The target is ribosomal silencing factor RsfS from Amylolactobacillus.

Target sequence: MNSKDLLKLIVGAVDEKHGEEIIVYDMRGISILSDYVVITNGNSNRQAHAITENVSEKLKEVNYYDFNIEGNKDSNWLLIDAKEVLVNVFTDEAREFYGLEKLWSDAKEIPVAELVD

Starting antibody Fv, numbered sequentially along each chain: VH: QVQLVQSGAEVKETGESLNISCKVSGNELNKRIFSWVRQMPGNGLEWMGRILASLSLINYRPSFQGHVTISADKSTSTAYLQWRSLKASDTAMYYCARDRSRYKKKYGNTDNIHIWGQGTMVTVSS VL: EIVMTQSPLTLPVTPGAPASISCRSSQSSLKIIIFKYTDWYLQKPGQSPQLLIYLLSNRASGVPDRFSGSGSGTDFTLKISRVEAEDVGVYYCMQDLPGEDFGQGTRLEIK

Predicted structure:
Amino acid sequence: MNSKDLLKLIVGAVDEKHGEEIIVYDMRGISILSDYVVITNGNSNRQAHAITENVSEKLKEVNYYDFNIEGNKDSNWLLIDAKEVLVNVFTDEAREFYGLEKLWSDAKEIPVAELVD
Amino acid sequence: QVQLVQSGAEVKETGESLNISCKVSGNELNKRIFSWVRQMPGNGLEWMGRILASLSLINYRPSFQGHVTISADKSTSTAYLQWRSLKASDTAMYYCARDRSRYKKKYGNTDNIHIWGQGTMVTVSS
Amino acid sequence: EIVMTQSPLTLPVTPGAPASISCRSSQSSLKIIIFKYTDWYLQKPGQSPQLLIYLLSNRASGVPDRFSGSGSGTDFTLKISRVEAEDVGVYYCMQDLPGEDFGQGTRLEIK
């Protein structure tokens, strides 16, 4: 599975659980650590956890196990490190505080419409 | 409209403690990020730190960490800037400010309002 | 730690003339994190600072369209197409992540 197919699977899983304000950065040529960064939020810790869990389940369904999750059901920031794709799932307030979008503001944004059927 | 009303001017001596306040109208303190900014006499602006009271999250500029304490009281809708021991170099104007949204939202409202308090002049003599 | 360096420090301008203020960020040596966004503030004499431009090029509410912001990499610019007497004050650039700091300021003066 190439990194673009992995990205589509992940964004689809985020969208299925109603991730808000989904932003996808293309990091290729900017960072050697990952090809894509995904940022989204839920309206609560519970929704953020549900989004994260759905991404995990969709990855397992296609036999992709090379990922780690930082955080738990009470976290206001969860990280899914799927190697070529990094997924940040926040609560709304935590997203504003950490401001991660500014870290990659020079990266090209990929429209979500191109990634979801 | 959101208003930030700061405590009055202070005249202090070195070694004294100080707590200055920023009262935020409405329930905005619990919903928004607030910053403190220093302006030494004849000098430019210096960001000191920010607080998100609802999650008890605080960021300090490294040069201020350990010298000042940023805090908030949600019940009185008031943010605080505190010194345990003032130095003469703490003589400055201090502003609180309501931060704008840190990214441009596609579907929700992007909050582009950035409001400053009137300032609190702190004078520290030897 | 990010240092924002402004030039010029003092800018005398004839009324009606254009003005340009530059701001440079010190963060370019590591390619892992790249900020391209700046804010611009104006502090008029005896007043609190006010936001002019946010997130590189967006004008704050009530800011005239003669003000514009731009930039790329570590170099950012505020332009005023026609300076008016009310524009007198000190202009600051700022980046807010990480190690947030204002530039040292540019004093705009009418000559």
């Amino acid at each position: 599975m190439n990194s673009k197919d992995l990205l589509k699977l992940i964004v689809g899983a985020v969208d299925e659980k109603h991730g808000e304000e989904i932003i996808v950065y293309d990091m290729r040529g900017i960072s050697i650590l990952s090809d894509y960064v995904v940022i989204t939020n839920g309206n609560s810790n519970r929704q953020a956890h549900a989004i994260t869990e759905n991404v995990s389940e969709k990855l397992k369904e296609v036999n992709y196990y090379d990922f780690n999750i930082e955080g738990n059901k009470d976290s206001n920031w969860l990280l899914i490190d799927a190697k070529e794709v990094l997924v940040n799932v926040f609560t709304d307030e935590a997203r504003e505080f950490y401001g991660l979008e500014k870290l990659w503001s020079d990266a090209k944004e990929i429209p979500v419409a191109e990634l979801v059927d | 409209q959101v208003q930030l009303v700061q405590s009055g001017a202070e005249v202090k001596e070195t070694g004294e403690s100080l707590n200055i306040s920023c009262k935020v109208s409405g329930n905005e303190l619990n919903k928004r990020i607030f910053s403190w900014v220093r302006q030494m006499p004849g000098n430019g602006l210096e960001w000191m730190g920010r607080i998100l009271a609802s999650l008890s999250l605080i960021n300090y500029r490294p040069s201020f960490q350990g010298h000042v304490t940023i805090s908030a009281d949600k019940s009185t809708s008031t943010a605080y800037l505190q010194w345990r021991s003032l130095k003469a170099s703490d003589t400055a104007m201090y502003y609180c400010a309501r931060d704008r949204s840190r990214y441009k939202k596609k579907y929700g409202n992007t909050d582009n309002i950035h409001i400053w308090g009137q300032g609190t002049m702190v004078t520290v003599s030897s | 730690e990010i240092v924002m360096t402004q030039s010029p420090l003092t800018l005398p301008v004839t009324p009606g003339a254009p003005a340009s203020i530059s701001c440079r960020s010190s963060q370019s040596s590591l390619k892992i994190i790249i900020f391209k966004y700046t804010d611009w503030y104006l502090q008029k004499p005896g007043q609190s600072p006010q936001l002019l431009i946010y997130l590189l090029s967006n004008r704050a509410s009530g800011v005239p369209d003669r003000f514009s912001g731009s930039g790329s990499g570590t170099d950012f610019t505020l332009k005023i197409s026609r300076v008016e007497a009310e524009d007198v004050g000190v202009y600051y650039c700022m980046q807010d992540l990480p190690g947030e700091d204002f530039g040292q300021g540019t004093r705009l003066e009418i000559k």

All structures and outcomes here are model predictions, not experimental results.

What happens with VH I33G, I58E and G108I? Predicted binding is weaker, and the model cannot place the mutant reliably. In the starting design, our first template, VH Ile33 rests against target Glu96 and Phe97, VH Ile58 grazes that phenylalanine, and the VH Gly108 backbone hydrogen-bonds to target Glu21. Losing the side chain at VH 33 plausibly costs packing, though any of the mutations could contribute.

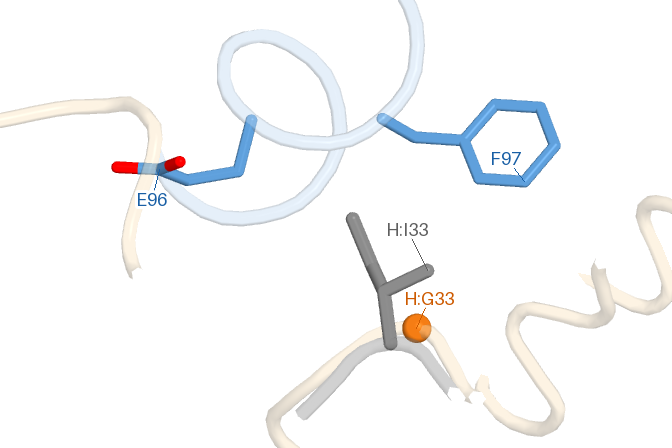
VH I33G is overlaid on the template's pose near target Glu96 and Phe97, with the old side chain gray, the new residue orange and the target blue. The close-ups each come from a single predicted structure, whose polar contacts are dashed; the description keeps to bonds found in a majority of the models.

How do VH R100P, R102V and Y103T fare? They come out behind in the prediction, with no dependable pose. In the template, VH Arg100 has no stable contact, but VH Arg102 hydrogen-bonds to target Glu96 and Phe97, and VH Tyr103 lies against target Arg95, Glu96 and Glu101. Short, branched replacements probably cover less of this helical surface, and proline may reshape CDR-H3.

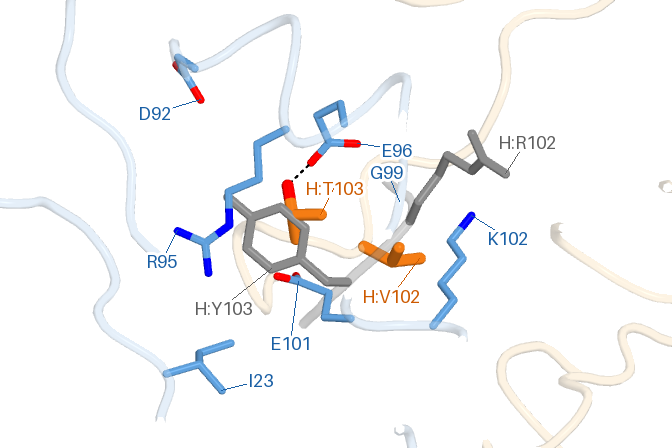
VH Y103T and R102V appear with target Arg95, Glu96, Glu101 and Lys102.

What about VH I33G and R100E with VL K31I? This mutant is less likely to bind, by the model, and its placement is uncertain. VH Arg100 and VL Lys31 offer little direct contact, the latter just brushing target Ile30. Suspicion again falls on losing VH Ile33, although the charge changes may also matter.

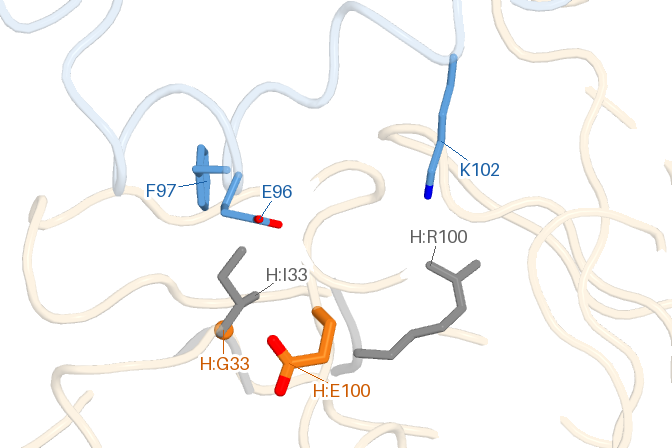
VH I33G and R100E are overlaid on the template's pose beside target Glu96, Phe97 and Lys102.

What follows from VH Y107I with VL I32Y? The pair is predicted to diminish binding. VH Tyr107 meets target Glu21 through packing and a backbone hydrogen bond, while VL Ile32 has no consistent partner. Without a trustworthy mutant structure, the contacts cannot explain the result.

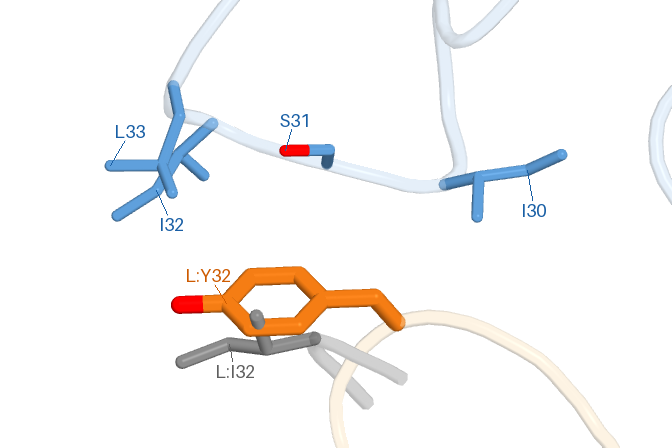
VL I32Y is shown with target Ile30, Ser31, Ile32 and Leu33.

How does the model treat VH R102T and Y103T with VL K31G? The combination is computed to be unfavorable, and no clear pose emerges. VL Lys31 is peripheral, so the likelier cause is shortening the two CDR-H3 residues that hold the region around target Glu96.

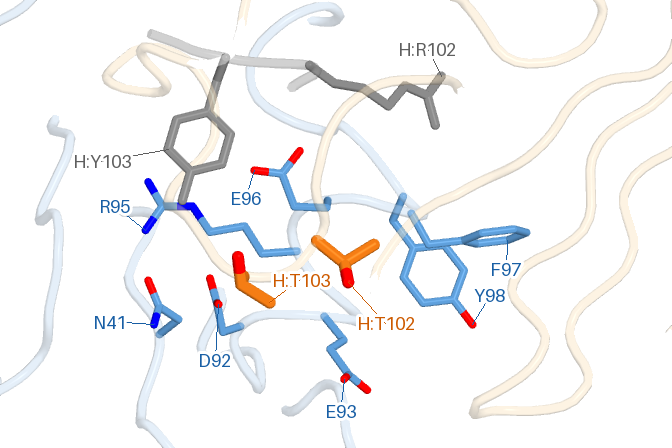
VH Y103T and R102T are overlaid on the template's pose near target Arg95, Glu96 and Phe97.

What do VH N30Y, S54T and L55G do? Predicted binding is about the same, and the template stays. VH 30 still lacks a steady partner, and VH 54 still skims target Glu93. Glycine gives up the packing of VH Leu55 on target Glu93 and Ala94, but the pose shifts so that VH Ser56 hydrogen-bonds to the former and VH Leu57 covers the latter. These gains may offset the losses, which include contact with target Tyr98 and hydrogen bonds to target Glu96.

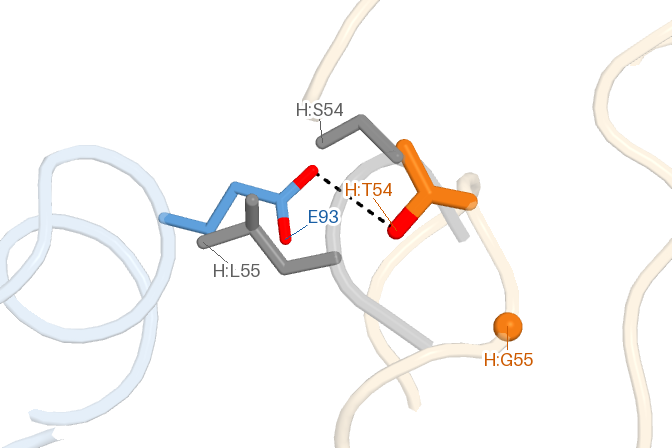
VH L55G and S54T appear by target Glu93, with the template overlaid on the new pose.

What comes of VH R102F with VL I34S and F35T? Predicted binding is much stronger, and this mutant becomes the template. VH Arg102 holds a positive charge near target Lys102. Phenylalanine removes that likely repulsion, keeps the backbone hydrogen bond to target Glu96, and lies against target Glu96, Gly99, Glu101 and Lys102.

In CDR-L1, hydrophobic packing gives way to hydrogen bonds: VL Ser34 bonds to target Ser105 and the target Lys102 backbone, and VL Thr35 to target Asp106. Small hydroxyl side chains seem well matched to this polar stretch. Some contacts go, including the salt bridge from VH Lys105 to target Asp92, and no single mutation can take credit for the net gain.

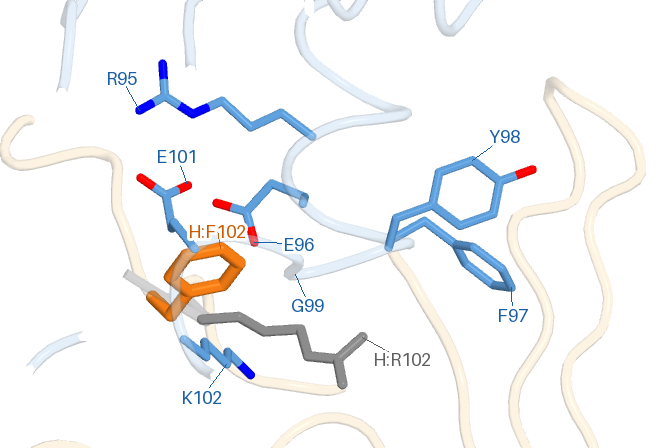
VH R102F is shown among target Glu96, Gly99, Glu101 and Lys102.

Where do VH L57F and VL S34R lead? The mutant falls far behind in the prediction and has no reliable pose. Arginine may be too long for the hydrogen bonds of VL Ser34, and it brings positive charge toward target Lys102. Phenylalanine could also crowd the spot where VH Leu57 meets target Phe97 and Tyr98.

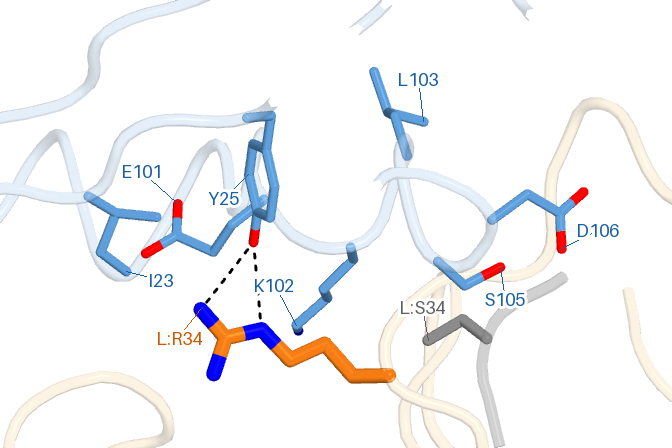
VL S34R appears with target Lys102, Leu103, Ser105 and Asp106.

What about VL S34I and T35H? They are predicted to diminish binding sharply. Neither new residue holds a steady contact, so the hydrogen bonds to target Lys102, Ser105 and Asp106 vanish, and VL Pro98 leaves target Leu103. Because VH Phe102 remains, this suggests that the serine and threonine pair matters in itself.

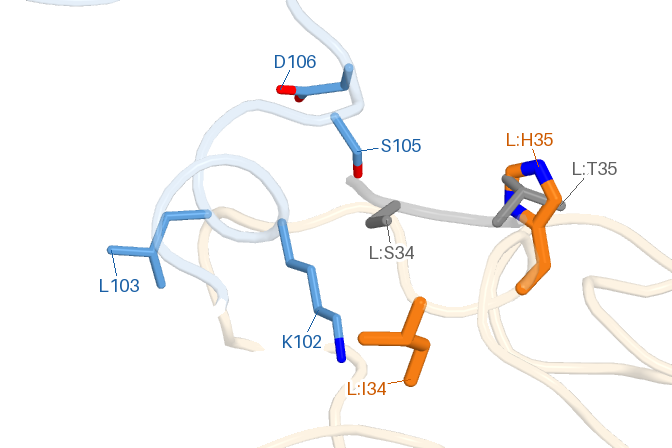
VL S34I and T35H are drawn with target Lys102, Leu103, Ser105 and Asp106.

How do VH S101L and VL I32G compare with the template? Predicted binding is far weaker. VH 101 trades a hydrogen bond to target Glu96 for packing, while VL 32 touches the target only lightly before and after. Nearby, VL Ser34 and Thr35 lose hydrogen bonds to target Lys102 and Asp106, perhaps because flexible glycine loosens CDR-L1.

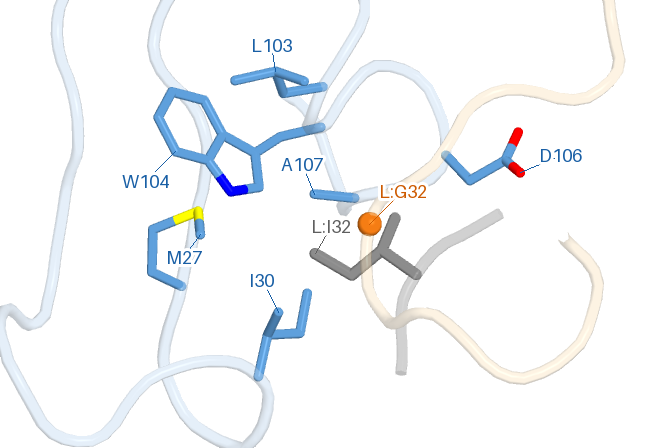
VL I32G is shown near target Leu103, Trp104 and Asp106.

What is the effect of VH L52F and F102I? By the model, this mutant is much less likely to bind, and its position is unresolved. Isoleucine may not reproduce the flat contact of VH Phe102 across target Gly99 and its neighbors. A ring may also be too bulky where VH Leu52 fits against target Glu93 and Phe97.

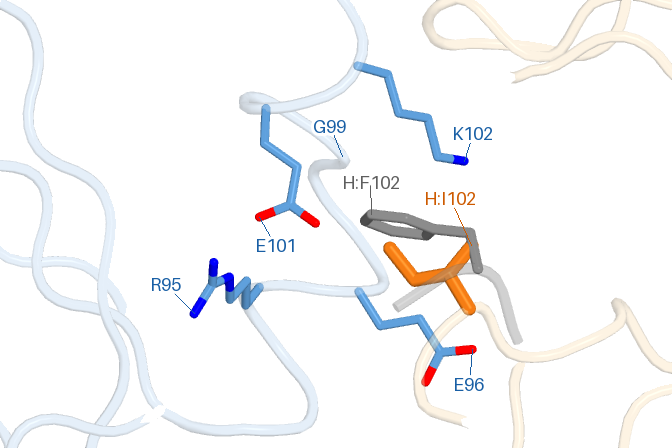
VH F102I appears with target Glu96, Gly99, Glu101 and Lys102.

And VH L52Y, S101R and F102L? These are computed to be strongly unfavorable, with no credible pose. Again VH 52 gains a ring while VH 102 loses one, so the two effects remain entangled. Arginine also adds bulk where VH Ser101 hydrogen-bonds to target Glu96.

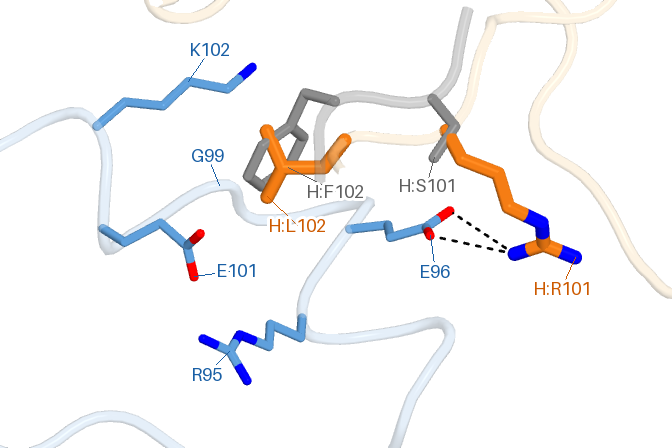
VH F102L and S101R are drawn with target Arg95, Glu96, Gly99 and Lys102.

What happens with VH K106L and G108K? They are predicted to boost binding, and both enter the template. Neither position has a steady contact beforehand. VH Leu106 now leans on target Asp92 and Glu96, presumably against their carbon atoms, and VH Tyr103 gains packing and a hydrogen bond with target Asn41. VH Lys108 finds no lasting partner, though an indirect contribution is possible.

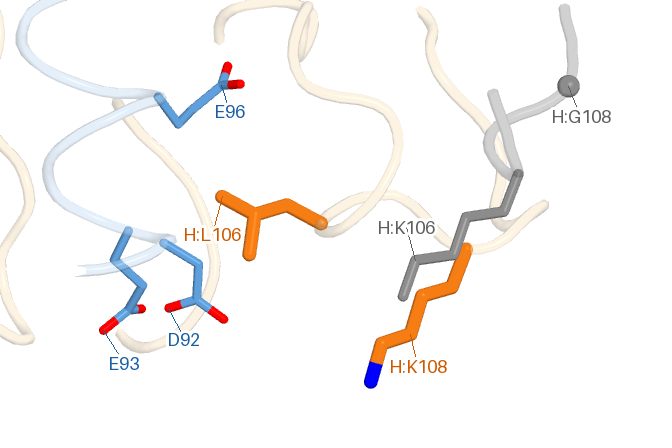
VH K106L and G108K appear with target Asp92, Glu93 and Glu96, with the earlier binder overlaid on the new pose.

How do VH Y103T and VL Y37R fare? The pair comes out far behind in the prediction. VH Tyr103 spans target Glu21, Asn41, Asp92, Arg95 and Glu96, whereas threonine reaches only the last. VL Arg37 still touches target Lys102, as the tyrosine does, but sets a like charge beside it. Lost reach and repulsion probably both count.

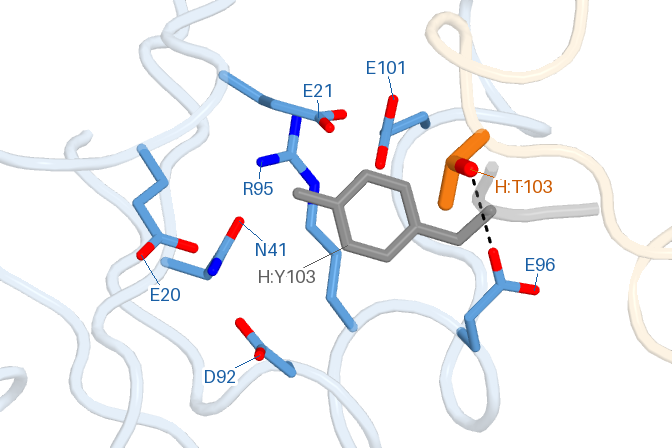
VH Y103T is shown with target Glu21, Asn41, Asp92, Arg95 and Glu96.

What do VH N30Y and I33Y with VL L97G bring? Predicted binding is much weaker, and the model settles on no firm pose. VH Asn30 only grazes target Glu93, and its mutation appears earlier in a neutral mutant. Likelier causes are crowding of target Glu96 and Phe97 by VH Tyr33, or losing VL Leu97 against target Lys102.

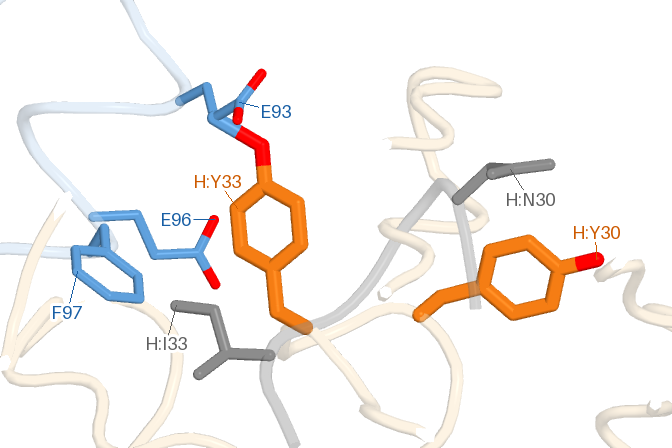
VH I33Y and N30Y appear near target Glu93, Glu96 and Phe97.

What results from VH I33S, L57S and S101F? The set is computed to be highly unfavorable. Both serines still touch target Phe97, but VH 33 loses target Glu96 and VH 57 loses target Tyr98. VH Phe101 gains packing on target Glu96 and VH Lys104 forms a salt bridge with target Asp92, while VH Tyr103 and Leu106 each lose some packing. Thinner hydrophobic cover over the target's aromatic rings is a plausible cause.

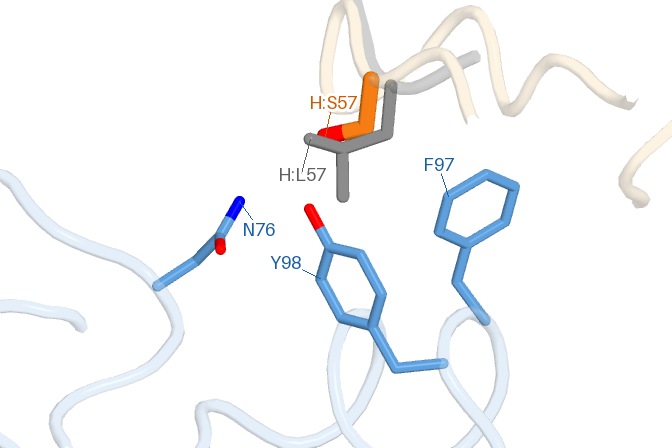
VH L57S is drawn with target Asn76, Phe97 and Tyr98.

The best design overall, far ahead of the start in predicted binding, carries VH R102F, K106L and G108K with VL I34S and F35T: VH: QVQLVQSGAEVKETGESLNISCKVSGNELNKRIFSWVRQMPGNGLEWMGRILASLSLINYRPSFQGHVTISADKSTSTAYLQWRSLKASDTAMYYCARDRSFYKKLYKNTDNIHIWGQGTMVTVSS VL: EIVMTQSPLTLPVTPGAPASISCRSSQSSLKIISTKYTDWYLQKPGQSPQLLIYLLSNRASGVPDRFSGSGSGTDFTLKISRVEAEDVGVYYCMQDLPGEDFGQGTRLEIK

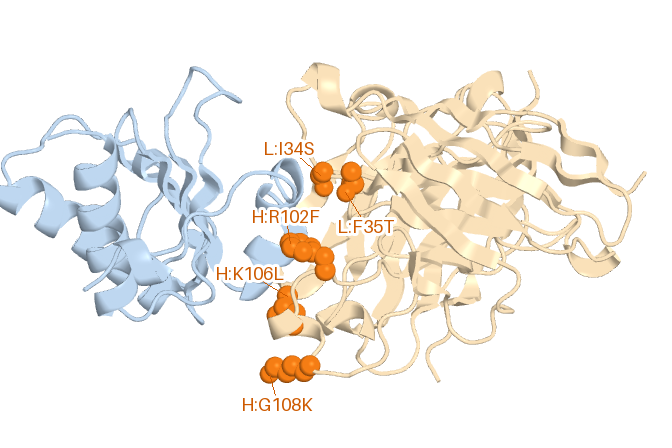
The final complex shows the target in pale blue, the binder in pale orange and the changed side chains as orange spheres.

The predictions favor three groups of contacts, although each preference is inferred from combined mutations. Around target Phe97, they favor medium aliphatic side chains: VH Ile33, Leu52 and Leu57. Around target Glu96, they favor aromatic rings at VH 102 and 103, with tyrosine also supplying hydrogen bonds and VH Leu106 packing alongside. From target Lys102 to Asp106, they favor small hydroxyl residues at VL 34 and 35, while VL Tyr37 and Leu97 flank the lysine and VL Asp96 pairs with its charge.

The predictions argue against positive charge near target Lys102, much smaller or aromatic replacements around target Phe97, bulk at VH 101, and glycine in the middle of CDR-L1.